A nanobody against an enterococcal alpha-glucosidase domain

The surface this nanobody covers is made of helices and neighbouring strands, with aromatic and aliphatic side chains lying among charged ones. It belongs to an alpha-glucosidase C-terminal domain-containing protein from Enterococcus thailandicus. All structures and binding effects here come from computation, not experiment.

Target sequence: INVEQALTDSSSIFYTYKKLIELRKQNEIVVWGAYRLLEDTPEKVFAYTRELGAEKWLVVTNISEELNEFRMPTPAKEVLVANYELTIESLTGEINLRPYEAFAVRL

Starting nanobody: EVQLVESGGGLVQPGGSLRLSCVGSGRIFSADVVGWYRQAPGQEPEFLARILGKGITDYADSVKGRFTISRDLAKSTVYLQMDYLKPEDTAVYYCNAMIFLSADEAWGQGTQVTVSS

A model of the two together, with the target as the first chain:
Amino acid sequence: INVEQALTDSSSIFYTYKKLIELRKQNEIVVWGAYRLLEDTPEKVFAYTRELGAEKWLVVTNISEELNEFRMPTPAKEVLVANYELTIESLTGEINLRPYEAFAVRL
Amino acid sequence: EVQLVESGGGLVQPGGSLRLSCVGSGRIFSADVVGWYRQAPGQEPEFLARILGKGITDYADSVKGRFTISRDLAKSTVYLQMDYLKPEDTAVYYCNAMIFLSADEAWGQGTQVTVSS
Repeated sequence: INVEQALTDSSSIFYTYKKLIELRKQNEIVVWGAYRLLEDTPEKVFAYTRELGAEKWLVVTNISEELNEFRMPTPAKEVLVANYELTIESLTGEINLRPYEAFAVRL
Repeated sequence: EVQLVESGGGLVQPGGSLRLSCVGSGRIFSADVVGWYRQAPGQEPEFLARILGKGITDYADSVKGRFTISRDLAKSTVYLQMDYLKPEDTAVYYCNAMIFLSADEAWGQGTQVTVSS
């Protein structure tokens, strides 16, 4: 199995969600942080933020086989979980989410 | 908060069919992963099938071709159609949801399936 093919599979979203659930168990921000759903996204793109004090996270998933545009609310400072290779330099402004791309980042 | 309730289990003869339902009491979005697991007495839980959106599915090899997972987003319901049932399929069947928005899991309480003459 090719790494790129595995990363575009719906099961790669499953593993990304599993890692996020584990991060939730270890981080007060996911339990106590203020929650906000981003509503101006393409139909199959889902995103939200969590904020506690100075800590702010963004979680994004593209549940389609298509590229979808997504506008970052602010530039990312750190990648926490991702199913594709990401750099913080690429996570600013308007970005393209690849098929089944999912990530959690610190803003 | 999502709560899951399974139904549709029961006693069936070998070769028969059952359809299990898993109904969510809270908001379940197309971005959530919903799946079915089973556990026979004295065994570890076994993954069977999972679905994302309306038709993005994954199956364990042990049930591929016999079990079909499907979903009605409007009803917050996921189904497991089980055909050609065998005595080895006897177990408690659980549905599970991995909730995108809360980064949490929900499990149902289970429904018994018994395949016996």

Numbering runs sequentially along each chain, not by an antibody scheme. Substitutions are always in the binder, and each design is compared with the template, the best design so far.

Binder Val33, in CDR1, rests against target Tyr17. Does V33T hurt or help binding?

Result: It hurts, by prediction, and the model cannot place the binder reliably. Threonine keeps valine's shape but trades a methyl for a hydroxyl, probably a poor match for an aromatic neighbour.

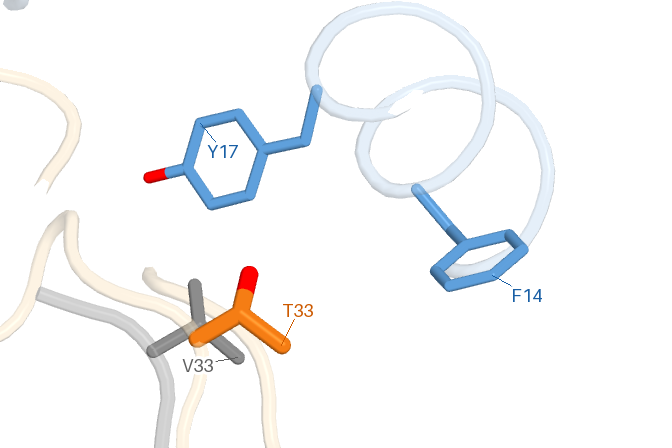
V33T near target Phe14 and Tyr17, with the old side chain gray, the new one orange and target residues blue. Here and below, any dashes link polar atoms that lie close in one sampled model; only those that persist from model to model count as bonds in the text.

Binder Ala31, also in CDR1, touches target Phe46, and its backbone hydrogen-bonds to Tyr17. Does A31I undermine what the template does well?

Result: Yes, predicted binding falls, and the pose becomes uncertain. A branched side chain may be awkward here.

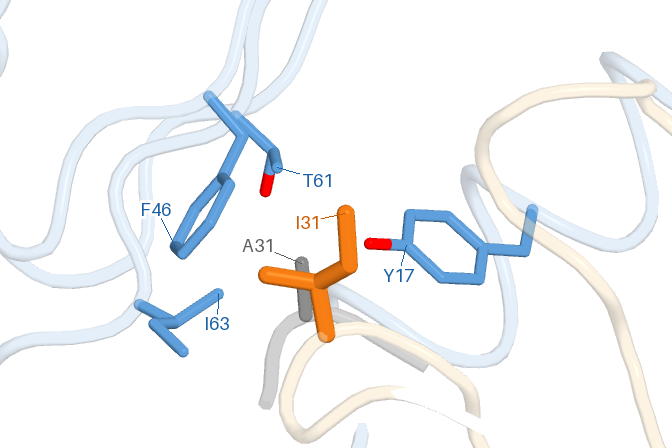
A31I near target Tyr17, Phe46, Thr61 and Ile63.

What about A31G, which removes the methyl lying against target Phe46?

Result: It impairs predicted binding, with no dependable pose. Glycine offers less surface and may loosen the loop.

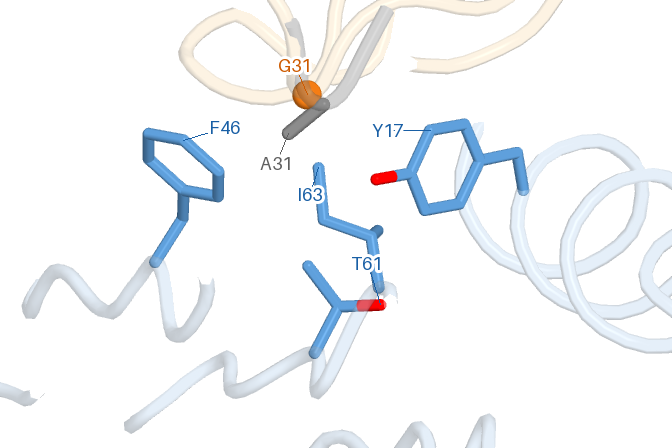
A31G near target Tyr17, Phe46, Thr61 and Ile63.

In CDR3, binder Phe100 nestles among target Tyr17, Phe46, Ala47, Tyr48, Val59, Val60 and Thr61, with a backbone hydrogen bond to Tyr48. Binder Leu101 touches target Tyr35 and Tyr48. Do F100L and L101Y together leave binding better or worse?

Result: Worse, as modelled, and the placement is doubtful. Leucine may underfill the pocket, but either substitution could be responsible.

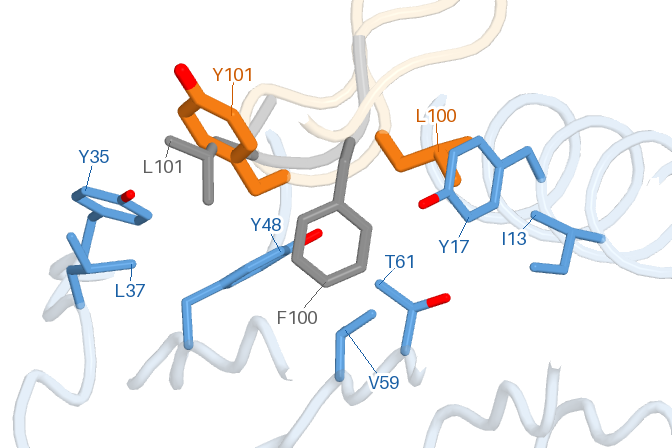
F100L and L101Y, laid onto the earlier pose, near target Tyr17, Tyr35, Tyr48 and Val59.

Do F100Y, in that same pocket, and D104P hurt or help? Binder Asp104, in CDR3, forms a salt bridge with target Arg24.

Result: The pair is predicted to hurt, and no convincing complex emerges. A buried hydroxyl, a lost salt bridge or a proline-constrained backbone could each be the cause.

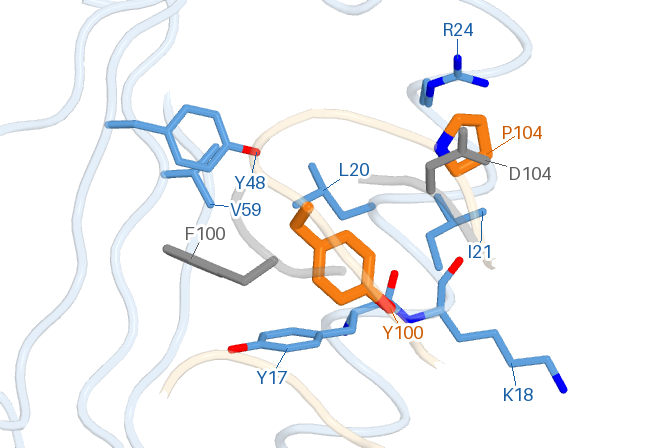
F100Y and D104P, laid onto the earlier pose, near target Tyr17, Arg24 and Tyr48.

Binder Met98, in CDR3, lies across target Phe14, Tyr17, Lys18 and Ile21 on one helix. Does M98L undermine the template?

Result: No, it builds on it in the prediction and becomes the template. Leu98 touches the same residues, while binder Glu105 gains a salt bridge to target Lys18 and the Leu101 backbone a hydrogen bond to target Arg50. Less flexible than methionine, leucine may cover this greasy patch while steadying the loop.

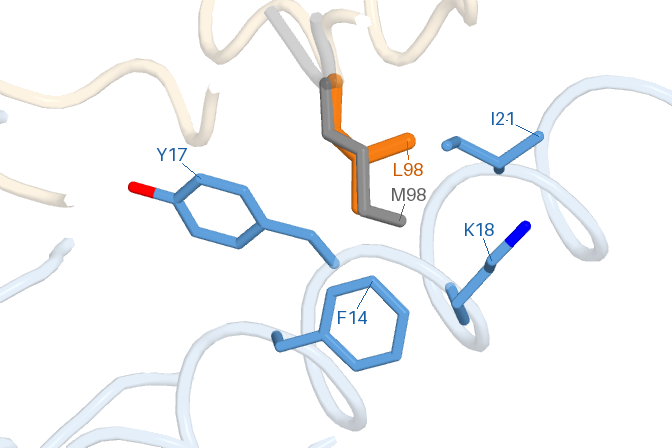
M98L near target Phe14, Tyr17, Lys18 and Ile21.

The binder's own Arg50, in CDR2, leans on target Phe14. What does R50Q do to binding?

Result: It impairs computed binding and leaves the pose unsettled. Arginine's long chain and flat, charged tip can suit an aromatic ring, and glutamine is probably a poor stand-in.

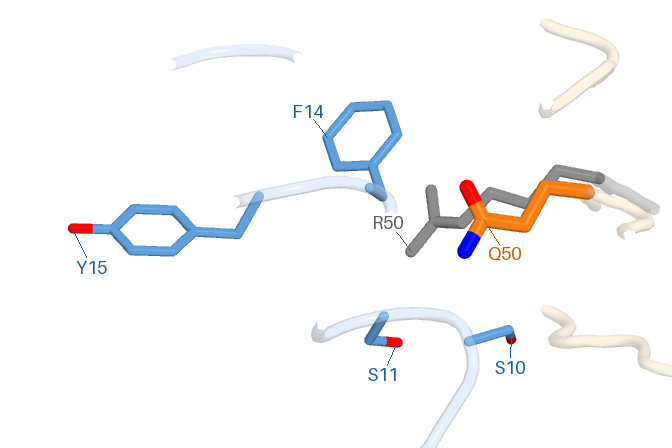
R50Q near target Ser10, Ser11, Phe14 and Tyr15.

Binder Glu105, in CDR3, now pairs with target Lys18. Is binding better or worse with E105Q?

Result: Far worse, by prediction, with no trustworthy placement. Glutamine is nearly the same size but neutral, which points to the charge as what matters.

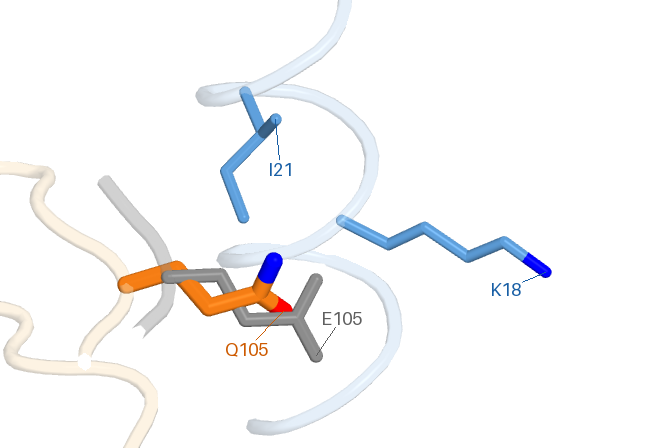
E105Q near target Lys18 and Ile21.

Binder Asp32, in CDR1, only grazes target Tyr17. Does D32S hurt or help?

Result: It is predicted to hurt badly, and the model finds no reliable arrangement. So slight a contact does not explain this; aspartate may support the loop's shape.

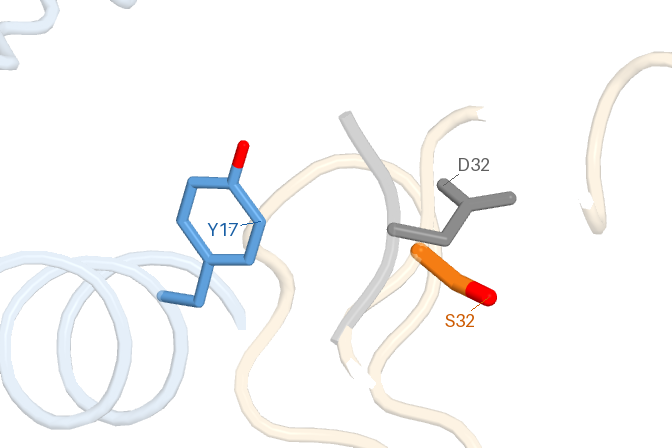
D32S, laid onto the earlier pose, near target Tyr17.

Binder Asp104 still has its salt bridge to target Arg24. Does D104L undermine the template?

Result: No, predicted binding improves, and this becomes the template. Leu104 lies against target Arg24, although the salt bridge goes, as does the bond from binder Leu101 to target Arg50. Arginine has a hydrocarbon stem, and covering it may be worth more than an exposed charge pair.

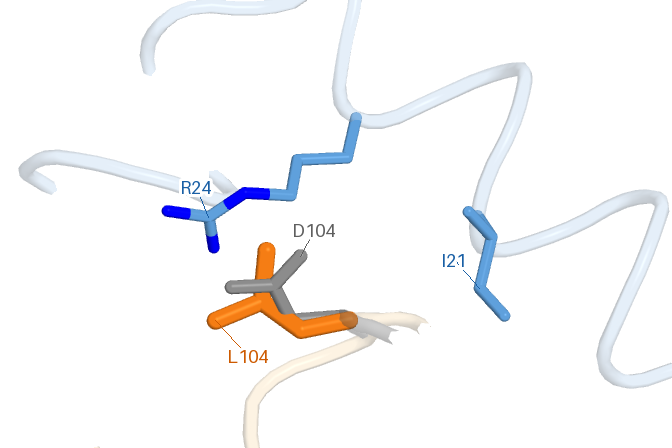
D104L near target Ile21 and Arg24.

Binder Val33 now touches target Phe14 as well as Tyr17. What is the effect of V33I?

Result: It impairs modelled binding. Ile33 additionally reaches target Ile13, but binder Phe100 loses touch with target Val60. The extra bulk may shift the binder; with the threonine result, this suggests a site that wants valine's size and nonpolar character.

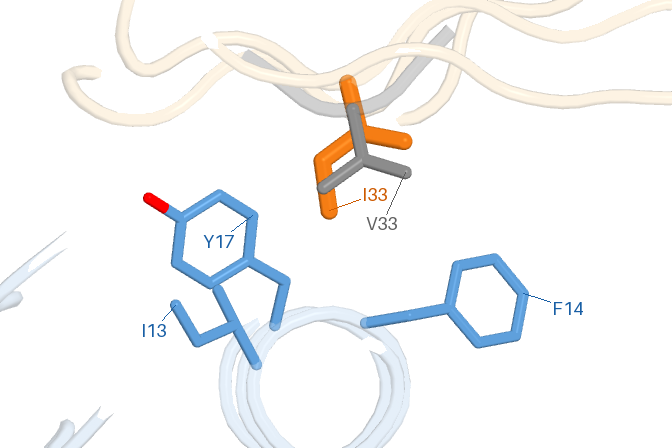
V33I near target Ile13, Phe14 and Tyr17.

Does E105L, at the binder glutamate paired with target Lys18, leave binding better or worse?

Result: Far worse in the model, which cannot settle on a pose. Like glutamine, leucine cannot form the salt bridge, so the acid again looks important.

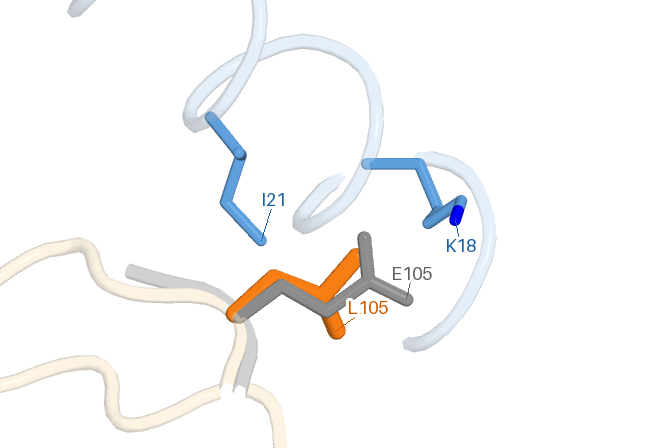
E105L, laid onto the earlier pose, near target Lys18 and Ile21.

Binder Phe29, in CDR1, has no lasting contact with the target, and Asp58, in CDR2, just brushes target Ser11. Do F29S and D58R hurt or help?

Result: They help, by prediction, and both enter the template. Arg58 forms a salt bridge with target Asp9 and a hydrogen bond with Ser11, while Ser29 makes no steady contact. Binder Arg50 also bonds to target Ser11, and Phe100 takes over from Ala103 in touching target Leu20. Replacing an acid with a base near target Asp9 is a plausible reason, though neither substitution is tested alone.

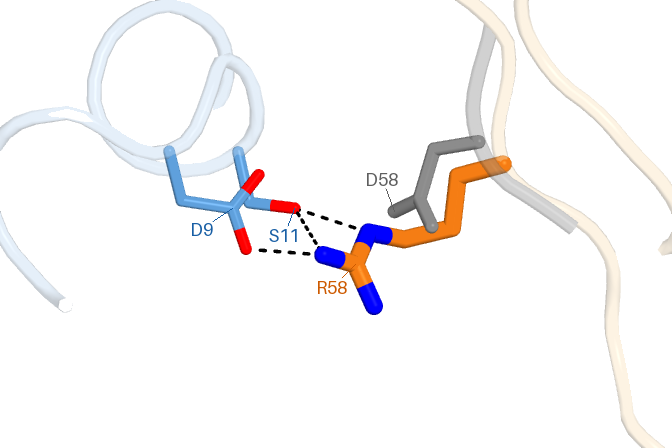
D58R near target Asp9 and Ser11.

Binder Leu104 rests on target Arg24. Does L104R undermine the template?

Result: Yes, predicted binding drops. Arg104 still touches target Arg24, and binder Ala103 regains target Leu20, but two positive charges now sit close together and probably repel.

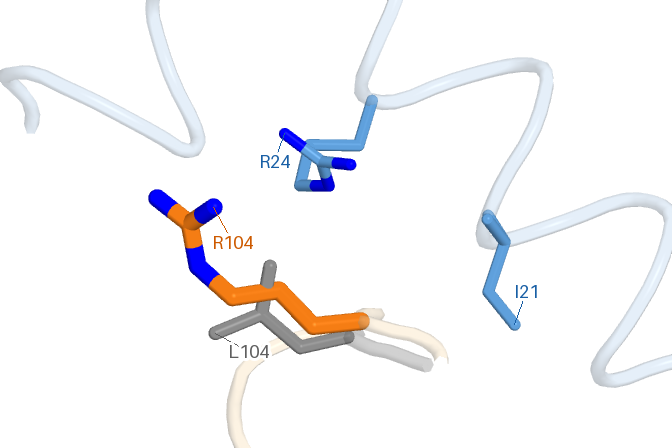
L104R near target Ile21 and Arg24.

Binder Arg50 bonds to target Ser11 and leans on Phe14. Binder Leu101 touches target Leu37 and Tyr48, and its backbone bonds to Tyr35. How do R50K and L101K affect binding?

Result: They severely impair predicted binding, and the pose is unreliable. Lysine lacks arginine's flat tip at 50 and brings charge to a hydrophobic patch at 101; the blame cannot be divided.

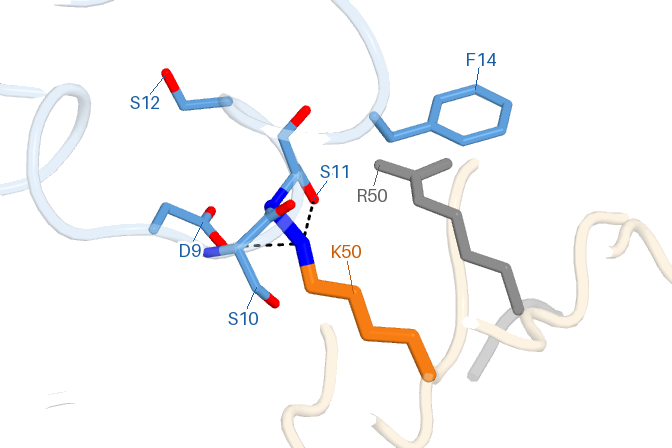
R50K near target Asp9, Ser11 and Phe14.

Binder Ser30, in CDR1, skims target Phe46 and Ile63, while the backbone of Ser102, in CDR3, hydrogen-bonds to target Arg24. Is binding better or worse with S30P and S102E?

Result: Worse, as computed. Pro30 settles against target Phe46, and Glu102 keeps the backbone bond without gaining a salt bridge. These contacts do not explain the decline.

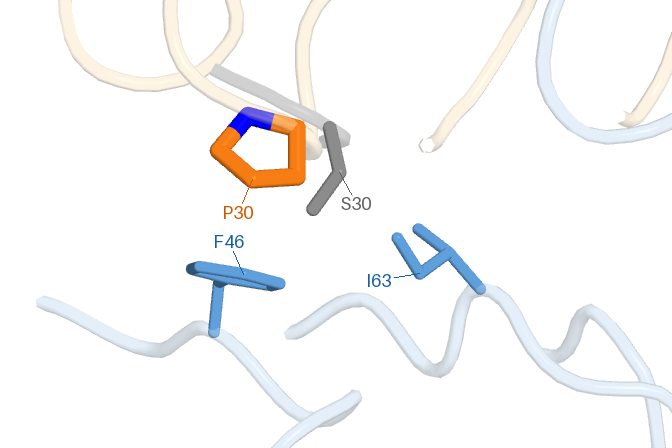
S30P near target Phe46 and Ile63.

Binder Ala31 still meets target Tyr17 and Phe46, and Leu104 meets target Arg24. Do A31S and L104V hurt or help?

Result: They are expected to hurt, although both new residues keep the same partners. Serine may be too polar beside the ring, or valine too short to cover the arginine well.

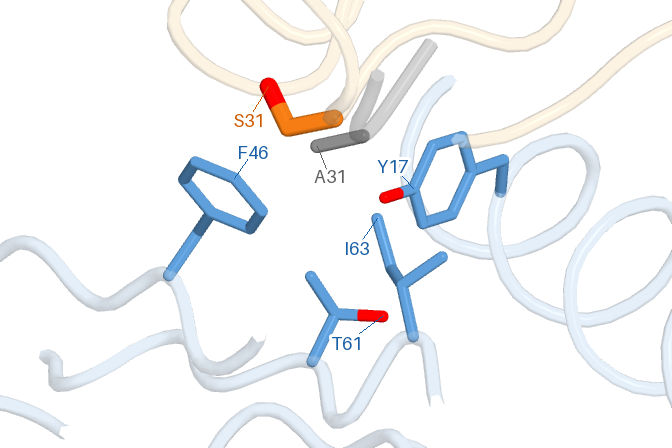
A31S near target Tyr17, Phe46, Thr61 and Ile63.

Does A31I, at that same contact with target Tyr17 and Phe46, undermine the present template?

Result: Yes, predicted binding again falls. Ile31 keeps both partners and adds target Ile63, and binder Ala103 picks up target Leu20, but binder Arg58 loses its bond to target Ser11. The larger side chain may nudge the binder out of position.

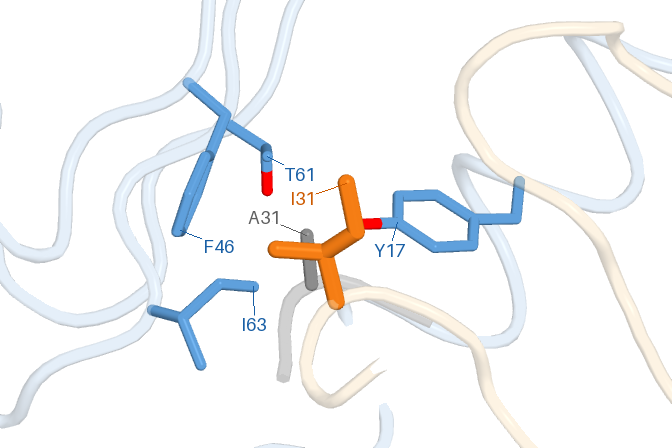
A31I near target Tyr17, Phe46, Thr61 and Ile63.

Binder Asp32 remains in only faint contact with target Tyr17. What does D32F do to binding?

Result: It greatly impairs modelled binding, with no credible placement. Since both a small and a large replacement fare poorly, aspartate itself may help organise CDR1.

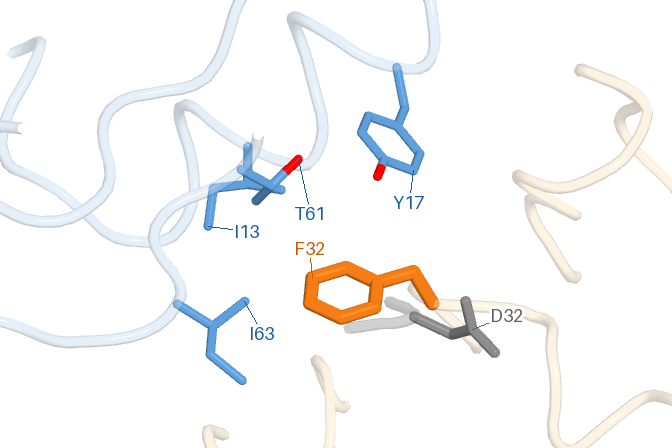
D32F near target Ile13, Tyr17, Thr61 and Ile63.

The best design overall carries F29S, D58R, M98L and D104L. It is predicted to bind far better than the starting nanobody, and its interface is modelled with confidence.

Final sequence: EVQLVESGGGLVQPGGSLRLSCVGSGRISSADVVGWYRQAPGQEPEFLARILGKGITRYADSVKGRFTISRDLAKSTVYLQMDYLKPEDTAVYYCNALIFLSALEAWGQGTQVTVSS

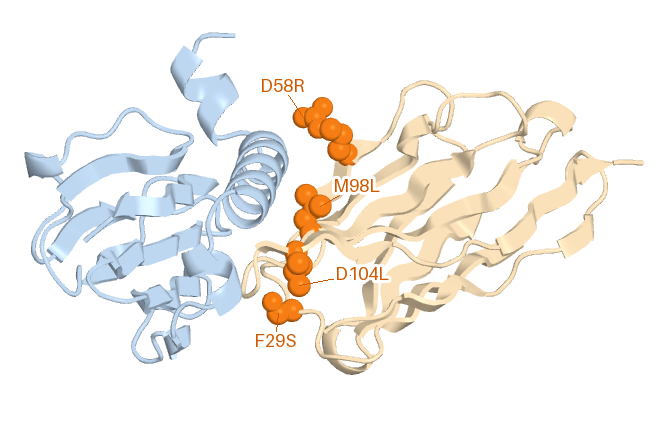
The whole final complex, with the target pale blue, the binder pale orange and side chains that differ from the start as orange spheres.

The predictions favor a hydrophobic centre on the binder: Leu98 across the target helix bearing Phe14, Tyr17 and Ile21, Phe100 in the pocket between helix and strands, and Leu101 against target Leu37 and Tyr48. Positions 100 and 101 are changed only in pairs, so their preferences are less certain. Nearby, they favor the small nonpolar Ala31 and Val33, with Asp32 left in place.

Around the rim, they favor binder Glu105 opposite target Lys18, Arg50 at target Phe14 and Ser11, Leu104 on target Arg24, and probably Arg58 opposite target Asp9. They disfavor removing the acid at binder position 32 or 105, putting a positive charge at 104, and adding bulk or polarity at 31 or 33, even when a larger residue touches more of the target.